User: The target is a thiol-disulfide isomerase from Bacteroidota.

Target sequence: MKVLLIALSCLWTFTTPVWETDFEKARQTAVNNHHLILLNFSGSDWCGPCIRLKNEFFNNTAFLTFADQQLVLLNADFPRSKKNQLSKEQQKRNDSLADKYNPEGHFPYTLLLDENGKVLKTWEGIPNTTPEGFVDQLKNTFHATGK

Starting antibody Fv, numbered sequentially along each chain: VH: EVQLVESGGGLIQPGGSLRLSCVVSGFTVSFYYMSWIRQAPGKGLEWVSVIDQEGQTAYADSVKGRFTISRDSSQNTLYLQMNSLRAEDTAVYYCARDQIRGGAWGQGTLVTVSS VL: DIQMTQSPSPLSASVGDRVTITCQASQDISYRLNWYQQKPGKAPKLLIHDDDNLQAGVPSRFSGSGSGTDFTFTISSLQPEDIATYYCQQPMDDPYTFGGGTKVEIK

Here is the predicted structure of the unmutated complex.
């Protein structure tokens, strides 16, 4: 009887992660929690590799565990379709991030930033490794920062 | 250093066929929506066709059934196969990378359809 | 298809003038409108995307505004190098559609 309650509690701790859409909010959270920021540029309704990256890497259990402990997840989406249209304010936030961090317009493009927005590592396209190998790259970069 | 270079234009008779090529560099052709856009002499711009990253295609009604867009990822090249050409297909043809952030166009290739 | 109507066409102005071009869409396209510049013998160049976002390297004298169906492109002080044809374009629904163009000339 008591073992069932413990198992149920564990199931509720790993829901779908919250991806921030506001850099200043993400940065403030990263400062407060001593986290790094993982910034992803995506085309959610047109970019097949972006969808694959999300499904195979960002939804991987090892990634979710590491991200929950050590990352603030920040998404800059650039949808095409009318039904997925962002608010004007959100479009301008994403556009400003792209001007700074993705000026050549690569999709997907993933960056690991420190809490001040300094670029620590980048991935263009799908990482050329397994999801677990990608998490190892994140851990190695995180360790190098002394966090 | 994004570049798009069209080729394959020329003079062709009505009913003829022509294949346009667009060699791209600085990005991978299959990672983006790629389009063909044309401009008849002294006229405005007209979208012709698009291919998405999954290979899905769309065409303007004026070319549907006659033109085929395709790509070859190993050569990083976009193609436009044009069949059953008509006088109204006379235009400069541009290839373009998707216009979401940093839209990029080639310099165009002229297709002239005339007797 | 979404029809795009530009005016005026053509337009003559003096160096230093404020130039205004309008574009009307046949359907609500929210903020989804791009502006292109095409100089003679050259490919079109994207200046502004999604209503008012300047492309990198585009001079600040170029601006856009509007929403819904009515959009405005402005050159705050016309320069000789701005002689070109300007096109609006909606990138929201396939097929992409362009306005008819506005040729800007120096008096």
């Amino acid at each position: 009887m008591k073992v069932l309650l413990i198992a149920l509690s564990c199931l509720w701790t790993f829901t779908t992660p919250v991806w921030e859409t506001d850099f200043e909010k993400a940065r403030q959270t990263a400062v407060n929690n001593h986290h790094l920021i993982l910034l992803n540029f995506s085309g959610s309704d047109w970019c097949g590799p972006c969808i694959r990256l999300k499904n195979e890497f960002f939804n991987n259990t090892a990634f979710l565990t590491f991200a929950d402990q050590q990352l603030v997840l920040l998404n800059a989406d650039f949808p095409r379709s009318k039904k997925n249209q962002l608010s004007k304010e959100q479009q301008k936030r994403n556009d400003s991030l792209a001007d700074k961090y993705n000026p050549e317009g690569h999709f997907p493009y993933t960056l690991l930033l420190d809490e001040n927005g300094k670029v620590l590592k980048t991935w263009e396209g799908i990482p050329n490794t397994t999801p677990e190998g990608f998490v190892d790259q994140l851990k190695n970069t995180f360790h190098a920062t002394g966090k | 250093e994004v570049q798009l270079v069209e080729s394959g234009g020329g003079l062709i008779q009505p009913g003829g066929s022509l294949r346009l090529s667009c060699v791209v560099s600085g990005f991978t052709v299959s990672f983006y929506y790629m389009s063909w856009i044309r401009q008849a002499p002294g006229k405005g711009l007209e979208w012709v066709s698009v291919i998405d990253q999954e290979g899905q295609t769309a065409y303007a009604d004026s070319v549907k059934g006659r033109f085929t867009i395709s790509r070859d990822s190993s050569q990083n090249t976009l193609y436009l196969q044009m069949n059953s050409l008509r006088a109204e297909d006379t235009a400069v043809y541009y290839c373009a990378r998707d216009q979401i952030r940093g839209g990029a166009w080639g310099q165009g290739t002229l297709v002239t359809v005339s007797s | 298809d979404i029809q795009m109507t530009q005016s005026p066409s053509p337009l003559s102005a003096s160096v230093g003038d404020r130039v205004t071009i309008t574009c009307q869409a046949s359907q609500d396209i929210s903020y989804r409108l791009n502006w292109y510049q095409q100089k003679p013998g050259k490919a079109p160049k994207l200046l502004i995307h999604d209503d008012d976002n300047l492309q990198a390297g585009v001079p600040s004298r170029f601006s856009g505004s509007g929403s819904g169906t009515d959009f405005t492109f402005t050159i705050s002080s016309l320069q000789p190098e701005d002689i070109a044809t300007y096109y609006c374009q909606q990138p929201m629904d396939d097929p992409y559609t362009f306005g008819g163009g506005t040729k800007v000339e120096i008096k």

Expert: All structures and effects on binding here are computed, so they are plausible guesses rather than measurements.

User: Light-chain D52 in CDR-L2 forms salt bridges with target K88 and K92. Does D52N reduce predicted affinity?

Expert: Yes, it reduces predicted affinity, so the starting design remains the baseline. The asparagine only grazes target K88. It is about the size of aspartate but neutral, which suggests that charge matters beside these helical lysines.

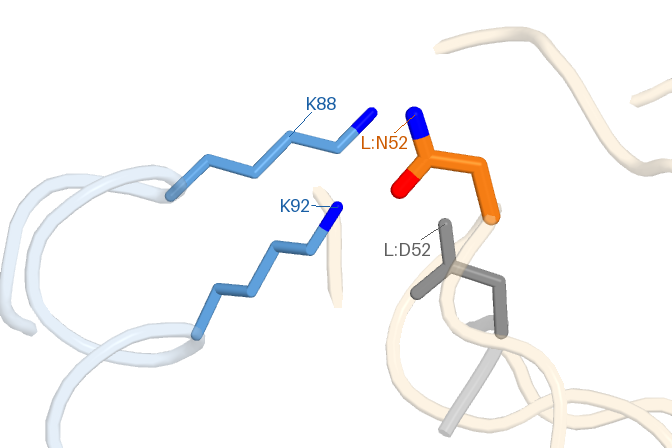
Light-chain D52N near target K88 and K92, with the old side chain gray, the new one orange and target residues blue. These views use one predicted model apiece and draw its polar contacts as dashes; the discussion ignores those that don't recur across predictions.

User: Light-chain N53 hydrogen-bonds to target Q91 and K92 and rests against D95. Does N53F leave modelled affinity intact?

Expert: Yes, it is predicted to be about the same, and the baseline stays. The phenylalanine lies against target K92, D95 and D99, while light-chain H49 loses its hydrogen bond to target D95. The ring's surface contact may offset the lost bonds.

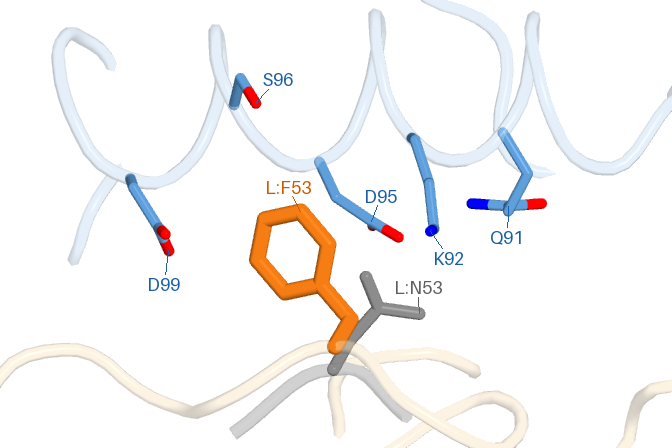
Light-chain N53F near target Q91, K92, D95 and D99.

User: Light-chain Y31 in CDR-L1 hydrogen-bonds to the target's L86 backbone and touches L86, K88 and Q91. Light-chain D50 also touches target Q91, and D52 pairs with the lysines. Would Y31D, D50R and D52E together be an upgrade?

Expert: No, a predicted downgrade, and none is kept. The new arginine forms a salt bridge with target D95, but light-chain D31 has no lasting contact and E52 only brushes target K88. Losing the ring and the lysine pairings probably outweighs the gain, though no single swap can be blamed.

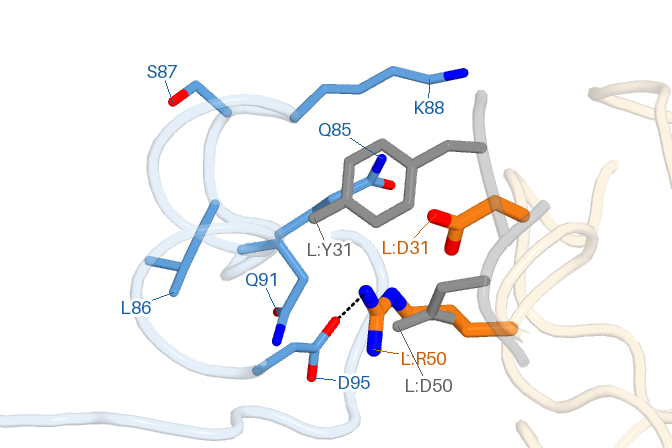
Light-chain Y31D and D50R near target L86, K88, Q91 and D95.

User: Light-chain S30 hydrogen-bonds to target Q85, light-chain R32 to the target's R80 backbone, and light-chain N53 to target Q91 and K92. State whether combining S30N, R32M and N53D is favourable.

Expert: Strongly unfavourable in the prediction, so the baseline holds. This candidate cannot be placed reliably, leaving its contacts unknown. Methionine's side chain cannot donate arginine's hydrogen bond, and the new aspartate might repel target D95.

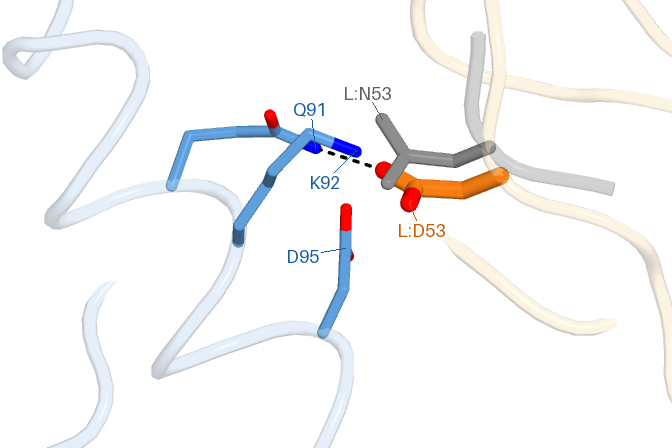
Light-chain N53D near target Q91, K92 and D95.

User: Heavy-chain Y32 in CDR-H1 bonds to the target's G105 backbone and leans on H106, while heavy-chain D98 in CDR-H3 pairs with target R80. Is heavy-chain Y32G and D98N a favourable change, together with light-chain Y31K at the contact with target L86, K88 and Q91?

Expert: No, it is predicted to be far worse and is dropped. No trustworthy pose emerges. Plausibly, losing aromatic rings and a salt bridge is costly, especially with a lysine added near target K88.

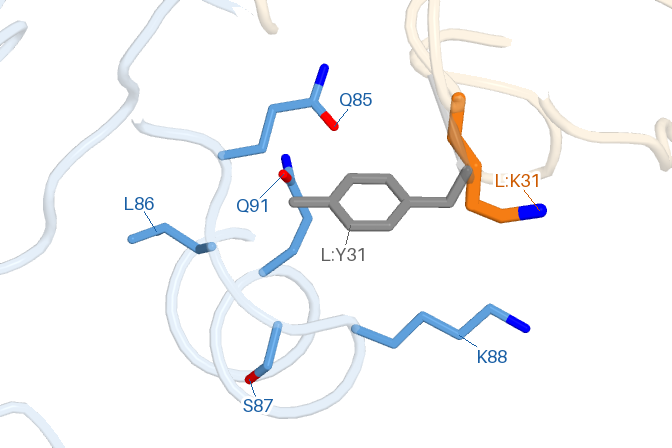
Light-chain Y31K near target L86, K88 and Q91.

User: Heavy-chain Q53 in CDR-H2 bonds to the target's W46 backbone and touches W46, C47 and P49. Does Q53A reduce expected affinity when those same tyrosines change through heavy-chain Y32F and light-chain Y31E?

Expert: Yes, expected affinity falls sharply, and the baseline is unchanged. The binding geometry is uncertain. Each swap removes a hydrogen-bonding group from an existing contact, and the losses may add up.

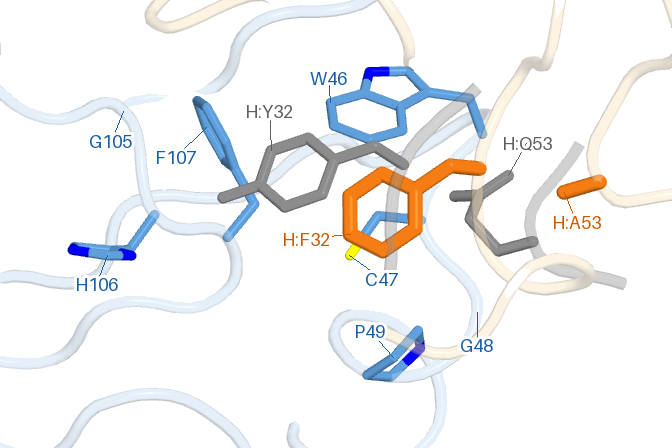
Heavy-chain Y32F and Q53A near target W46, P49, G105 and H106.

User: Heavy-chain Y33 in CDR-H1 rests against target W46 and R80. Does Y33D leave modelled affinity intact?

Expert: No, modelled affinity actually increases, and this candidate becomes the baseline. The aspartate forms a salt bridge with target R80, suggesting that this loop arginine prefers an opposite charge here to a ring. Neighbours shift too: heavy-chain Y32 now bonds to the target's backbone at E104 instead of G105, and heavy-chain Q53 gains a bond to the backbone of target F107.

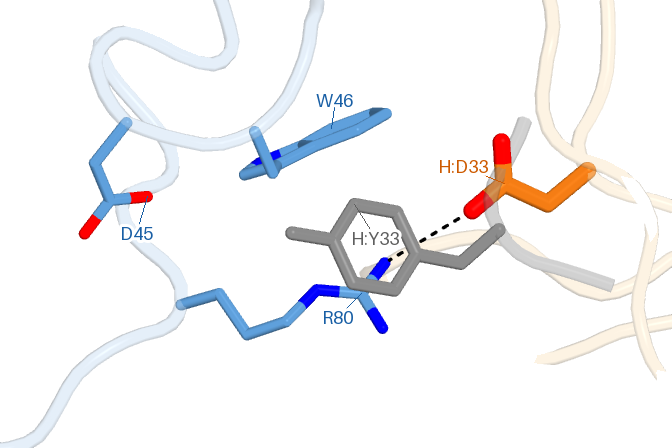
Heavy-chain Y33D near target W46 and R80.

User: Heavy-chain E54 in CDR-H2 now touches target G48 and P49. Suppose someone swaps in E54D. Is that an upgrade?

Expert: Yes, a predicted upgrade, and it joins Y33D in the baseline. The aspartate forms a salt bridge with target R52, and heavy-chain D33 gains contact with target W46. Since the charge is unchanged, the shorter side chain probably positions it better.

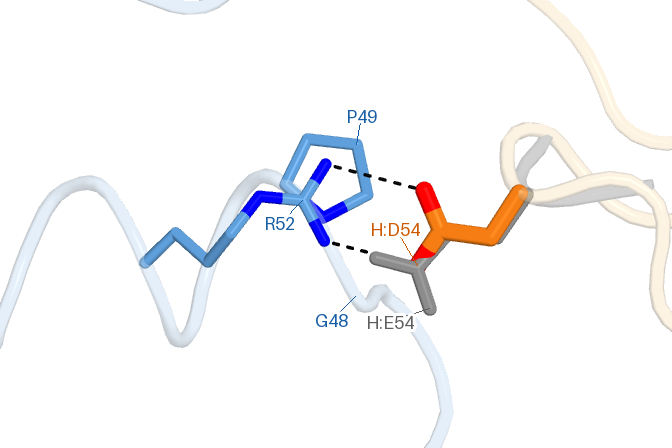
Heavy-chain E54D near target G48, P49 and R52.

User: Heavy-chain R97 in CDR-H3 pairs with target E104. Light-chain N53 bonds to target K92 and touches D95, and light-chain Y96 in CDR-L3 grazes target R80. State whether heavy-chain R97Y with light-chain N53I and Y96I is favourable.

Expert: Very unfavourable as computed, so it is set aside. There is no dependable structure to inspect, but tyrosine lacks the charge for that salt bridge and isoleucine's side chain cannot hydrogen-bond, either of which could contribute.

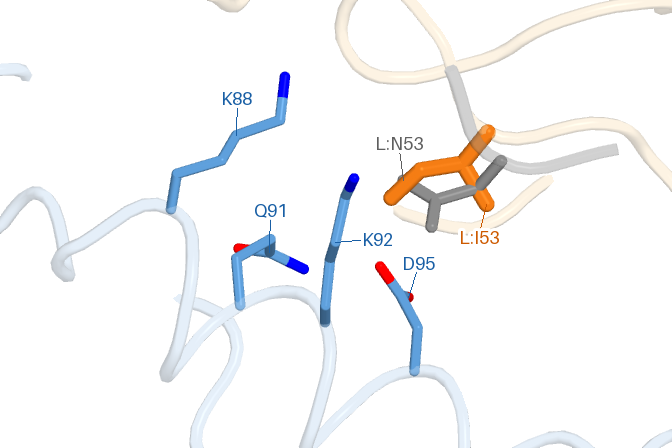
Light-chain N53I near target Q91, K92 and D95.

User: Heavy-chain R101 in CDR-H3 lies against target F78 and A98, pairs with D95 and D99, and bonds to the D95 backbone. Light-chain S30 skims target Q85, and light-chain Y31 touches target Q85 and Q91. Could you say whether heavy-chain R101Q with light-chain S30R and Y31D is favourable?

Expert: No, predicted binding is much poorer, with no reliable pose, and the baseline stands. Neutralising the partner of the target's acidic patch is a plausible cause, although the light-chain swaps may share responsibility.

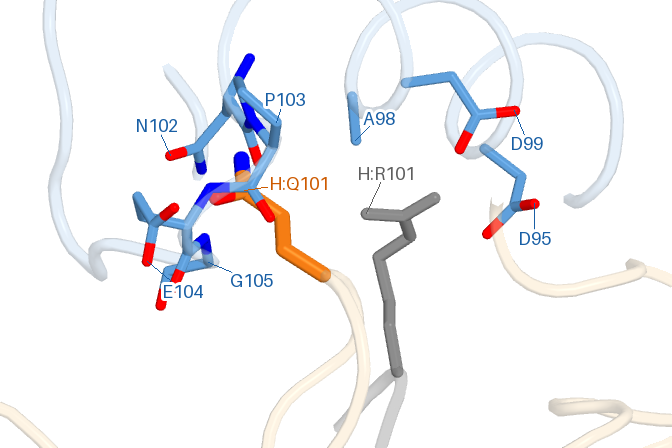
Heavy-chain R101Q, laid onto the baseline's pose, near target D95, A98 and D99.

User: Heavy-chain Y32 bonds to the target's E104 backbone and to H106, which it also leans on. Does Y32E reduce predicted affinity when joined by light-chain S30N and Y31R, at the contacts with target Q85 and Q91?

Expert: Yes, it greatly reduces predicted affinity, and nothing carries forward. The complex is too uncertain to read. Charge repulsion is one possibility, since the swaps put glutamate near target E104 and arginine near target K88, each replacing a ring.

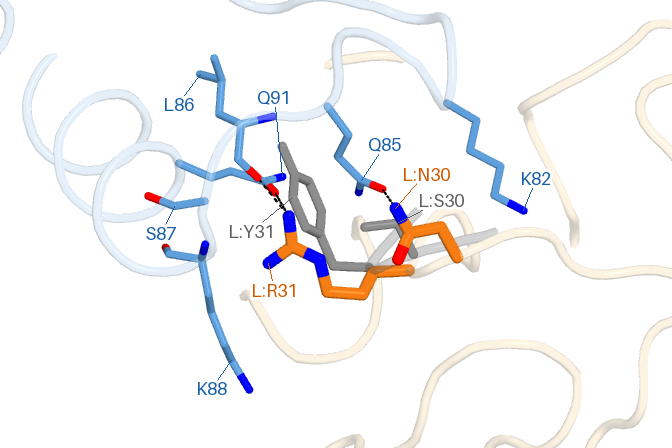
Light-chain Y31R and S30N near target Q85, K88 and Q91.

User: Heavy-chain I100 in CDR-H3 nestles among target W46, F78, R80 and F107. Does I100P leave expected affinity intact?

Expert: No, expected affinity drops, so isoleucine stays. Proline reaches only target W46 and F78, and heavy-chain Y32 trades its bonds to target E104 and H106 for one to the F107 backbone. Proline probably fills this aromatic patch less well and may also constrain the loop.

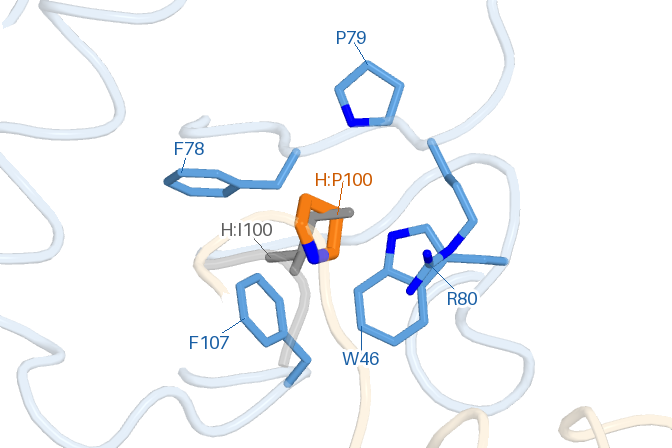
Heavy-chain I100P near target W46, F78, R80 and F107.

User: Heavy-chain R97 pairs with target E104, light-chain Y31 touches target Q85 and Q91, and light-chain D52 pairs with target K88 and K92. Suppose they change through R97Y, Y31G and D52E. Is that an upgrade?

Expert: No, a large predicted downgrade, leaving the baseline as it is. No convincing pose appears. Losing a charge and a ring may hurt, and the longer glutamate may fit the lysines poorly, but these effects cannot be separated.

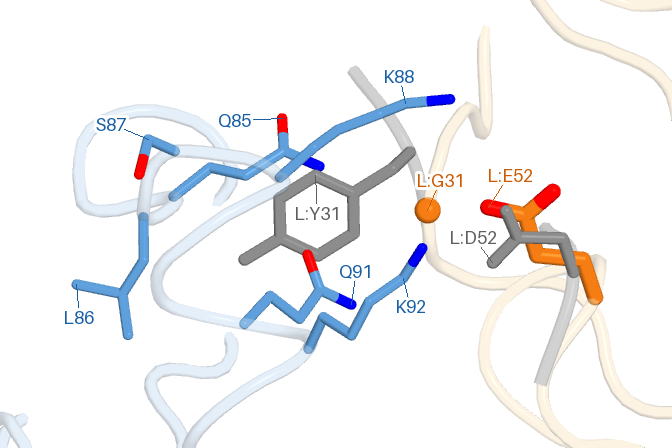
Light-chain Y31G and D52E near target Q85, K88, Q91 and K92.

User: Heavy-chain F31 in CDR-H1 brushes target F107 and E124, heavy-chain Y32 bonds to target E104 and H106, and light-chain D94 in CDR-L3 has no persistent contact. State whether heavy-chain F31K and Y32F with light-chain D94Y is favourable.

Expert: Favourable in the prediction, and all three enter the baseline. Light-chain Y94 lies against target R80 and hydrogen-bonds to it. Heavy-chain F32 still touches target H106 without the hydroxyl's bonds, heavy-chain K31 only grazes target E124, and heavy-chain D33 loses contact with target W46. The new tyrosine could explain the gain, but no candidate isolates it.

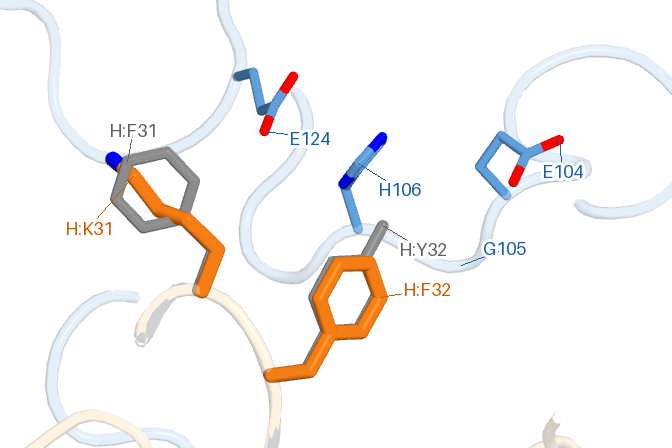
Heavy-chain Y32F and F31K near target E104, H106 and E124.

User: Heavy-chain Q99 in CDR-H3 skims target E104 and G105. Light-chain D51 pairs with target K88, and light-chain N53 bonds to target Q91 and K92. Is heavy-chain Q99G with light-chain D51A and N53S a favourable change?

Expert: No, it is computed to be highly unfavourable and is not kept. Its placement is unresolved. Trimming CDR-L2's polar side chains may loosen its hold on the target helix, while glycine could make CDR-H3 more flexible.

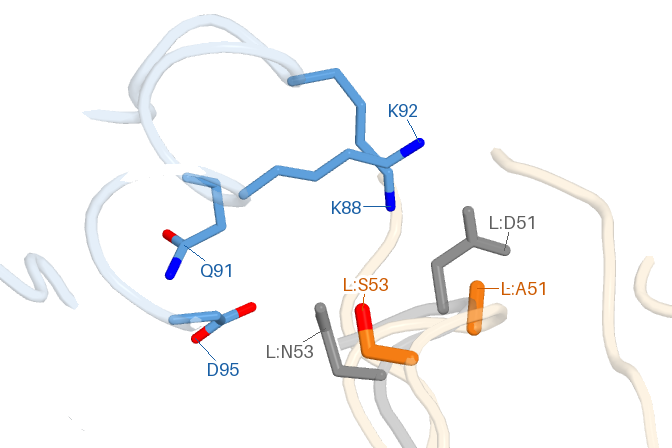
Light-chain N53S and D51A near target K88, Q91 and K92.

User: Heavy-chain Q56 in CDR-H2 has no stable contact, heavy-chain I100 sits among target W46, F78, R80 and F107, and light-chain S30 touches target Q85. Do Q56G, I100P and S30V together reduce modelled affinity?

Expert: Yes, modelled affinity falls steeply, so the baseline stays. Glycine makes no lasting contact, valine still touches target Q85, and proline loses target R80. Heavy-chain D33 regains a salt bridge with that arginine, but light-chain Y31, R32 and H49 lose hydrogen bonds, and light-chain D50 sits near the like-charged target D95. Proline probably contributes, since it also fares worse alone.

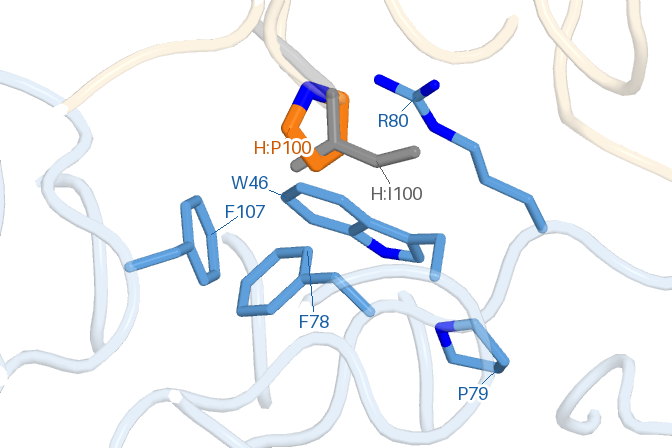
Heavy-chain I100P beside target W46, F78, R80 and F107.

User: Which design is best overall?

Expert: The one carrying heavy-chain F31K, Y32F, Y33D and E54D with light-chain D94Y. It is predicted to bind far better than the start, with a confidently modelled interface.

Final sequence: VH: EVQLVESGGGLIQPGGSLRLSCVVSGFTVSKFDMSWIRQAPGKGLEWVSVIDQDGQTAYADSVKGRFTISRDSSQNTLYLQMNSLRAEDTAVYYCARDQIRGGAWGQGTLVTVSS VL: DIQMTQSPSPLSASVGDRVTITCQASQDISYRLNWYQQKPGKAPKLLIHDDDNLQAGVPSRFSGSGSGTDFTFTISSLQPEDIATYYCQQPMDYPYTFGGGTKVEIK

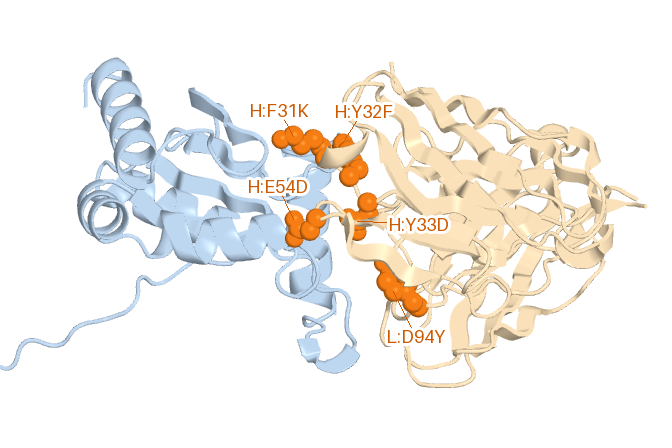
The final complex, with the target pale blue, the binder pale orange and side chains that differ from the start as orange spheres.

User: What does this target want from a binder?

Expert: The predictions favour a hydrophobic centre surrounded by matched charges. On the heavy chain, that means isoleucine at 100 against target W46, F78 and F107, arginine at 101 for target D95 and D99, arginine at 97 for target E104, and a short acid at 54 for target R52. Aspartate at 33 is also favoured, although its salt bridge with target R80 is not a steady feature of the final model.

On the light chain, they favour aspartates at 51 and 52 facing the target's K88 and K92 patch. The best design also has rings at light-chain 31 by target Q85 and Q91, light-chain 94 by target R80, and heavy-chain 32 by target H106. Light-chain 53 accepts asparagine or phenylalanine.

The clearest things to avoid are proline at heavy-chain 100 and neutralising light-chain D52. Replacing light-chain Y31 or the CDR-H3 arginines also accompanies poorer predicted binding every time, though that evidence comes only from combined swaps.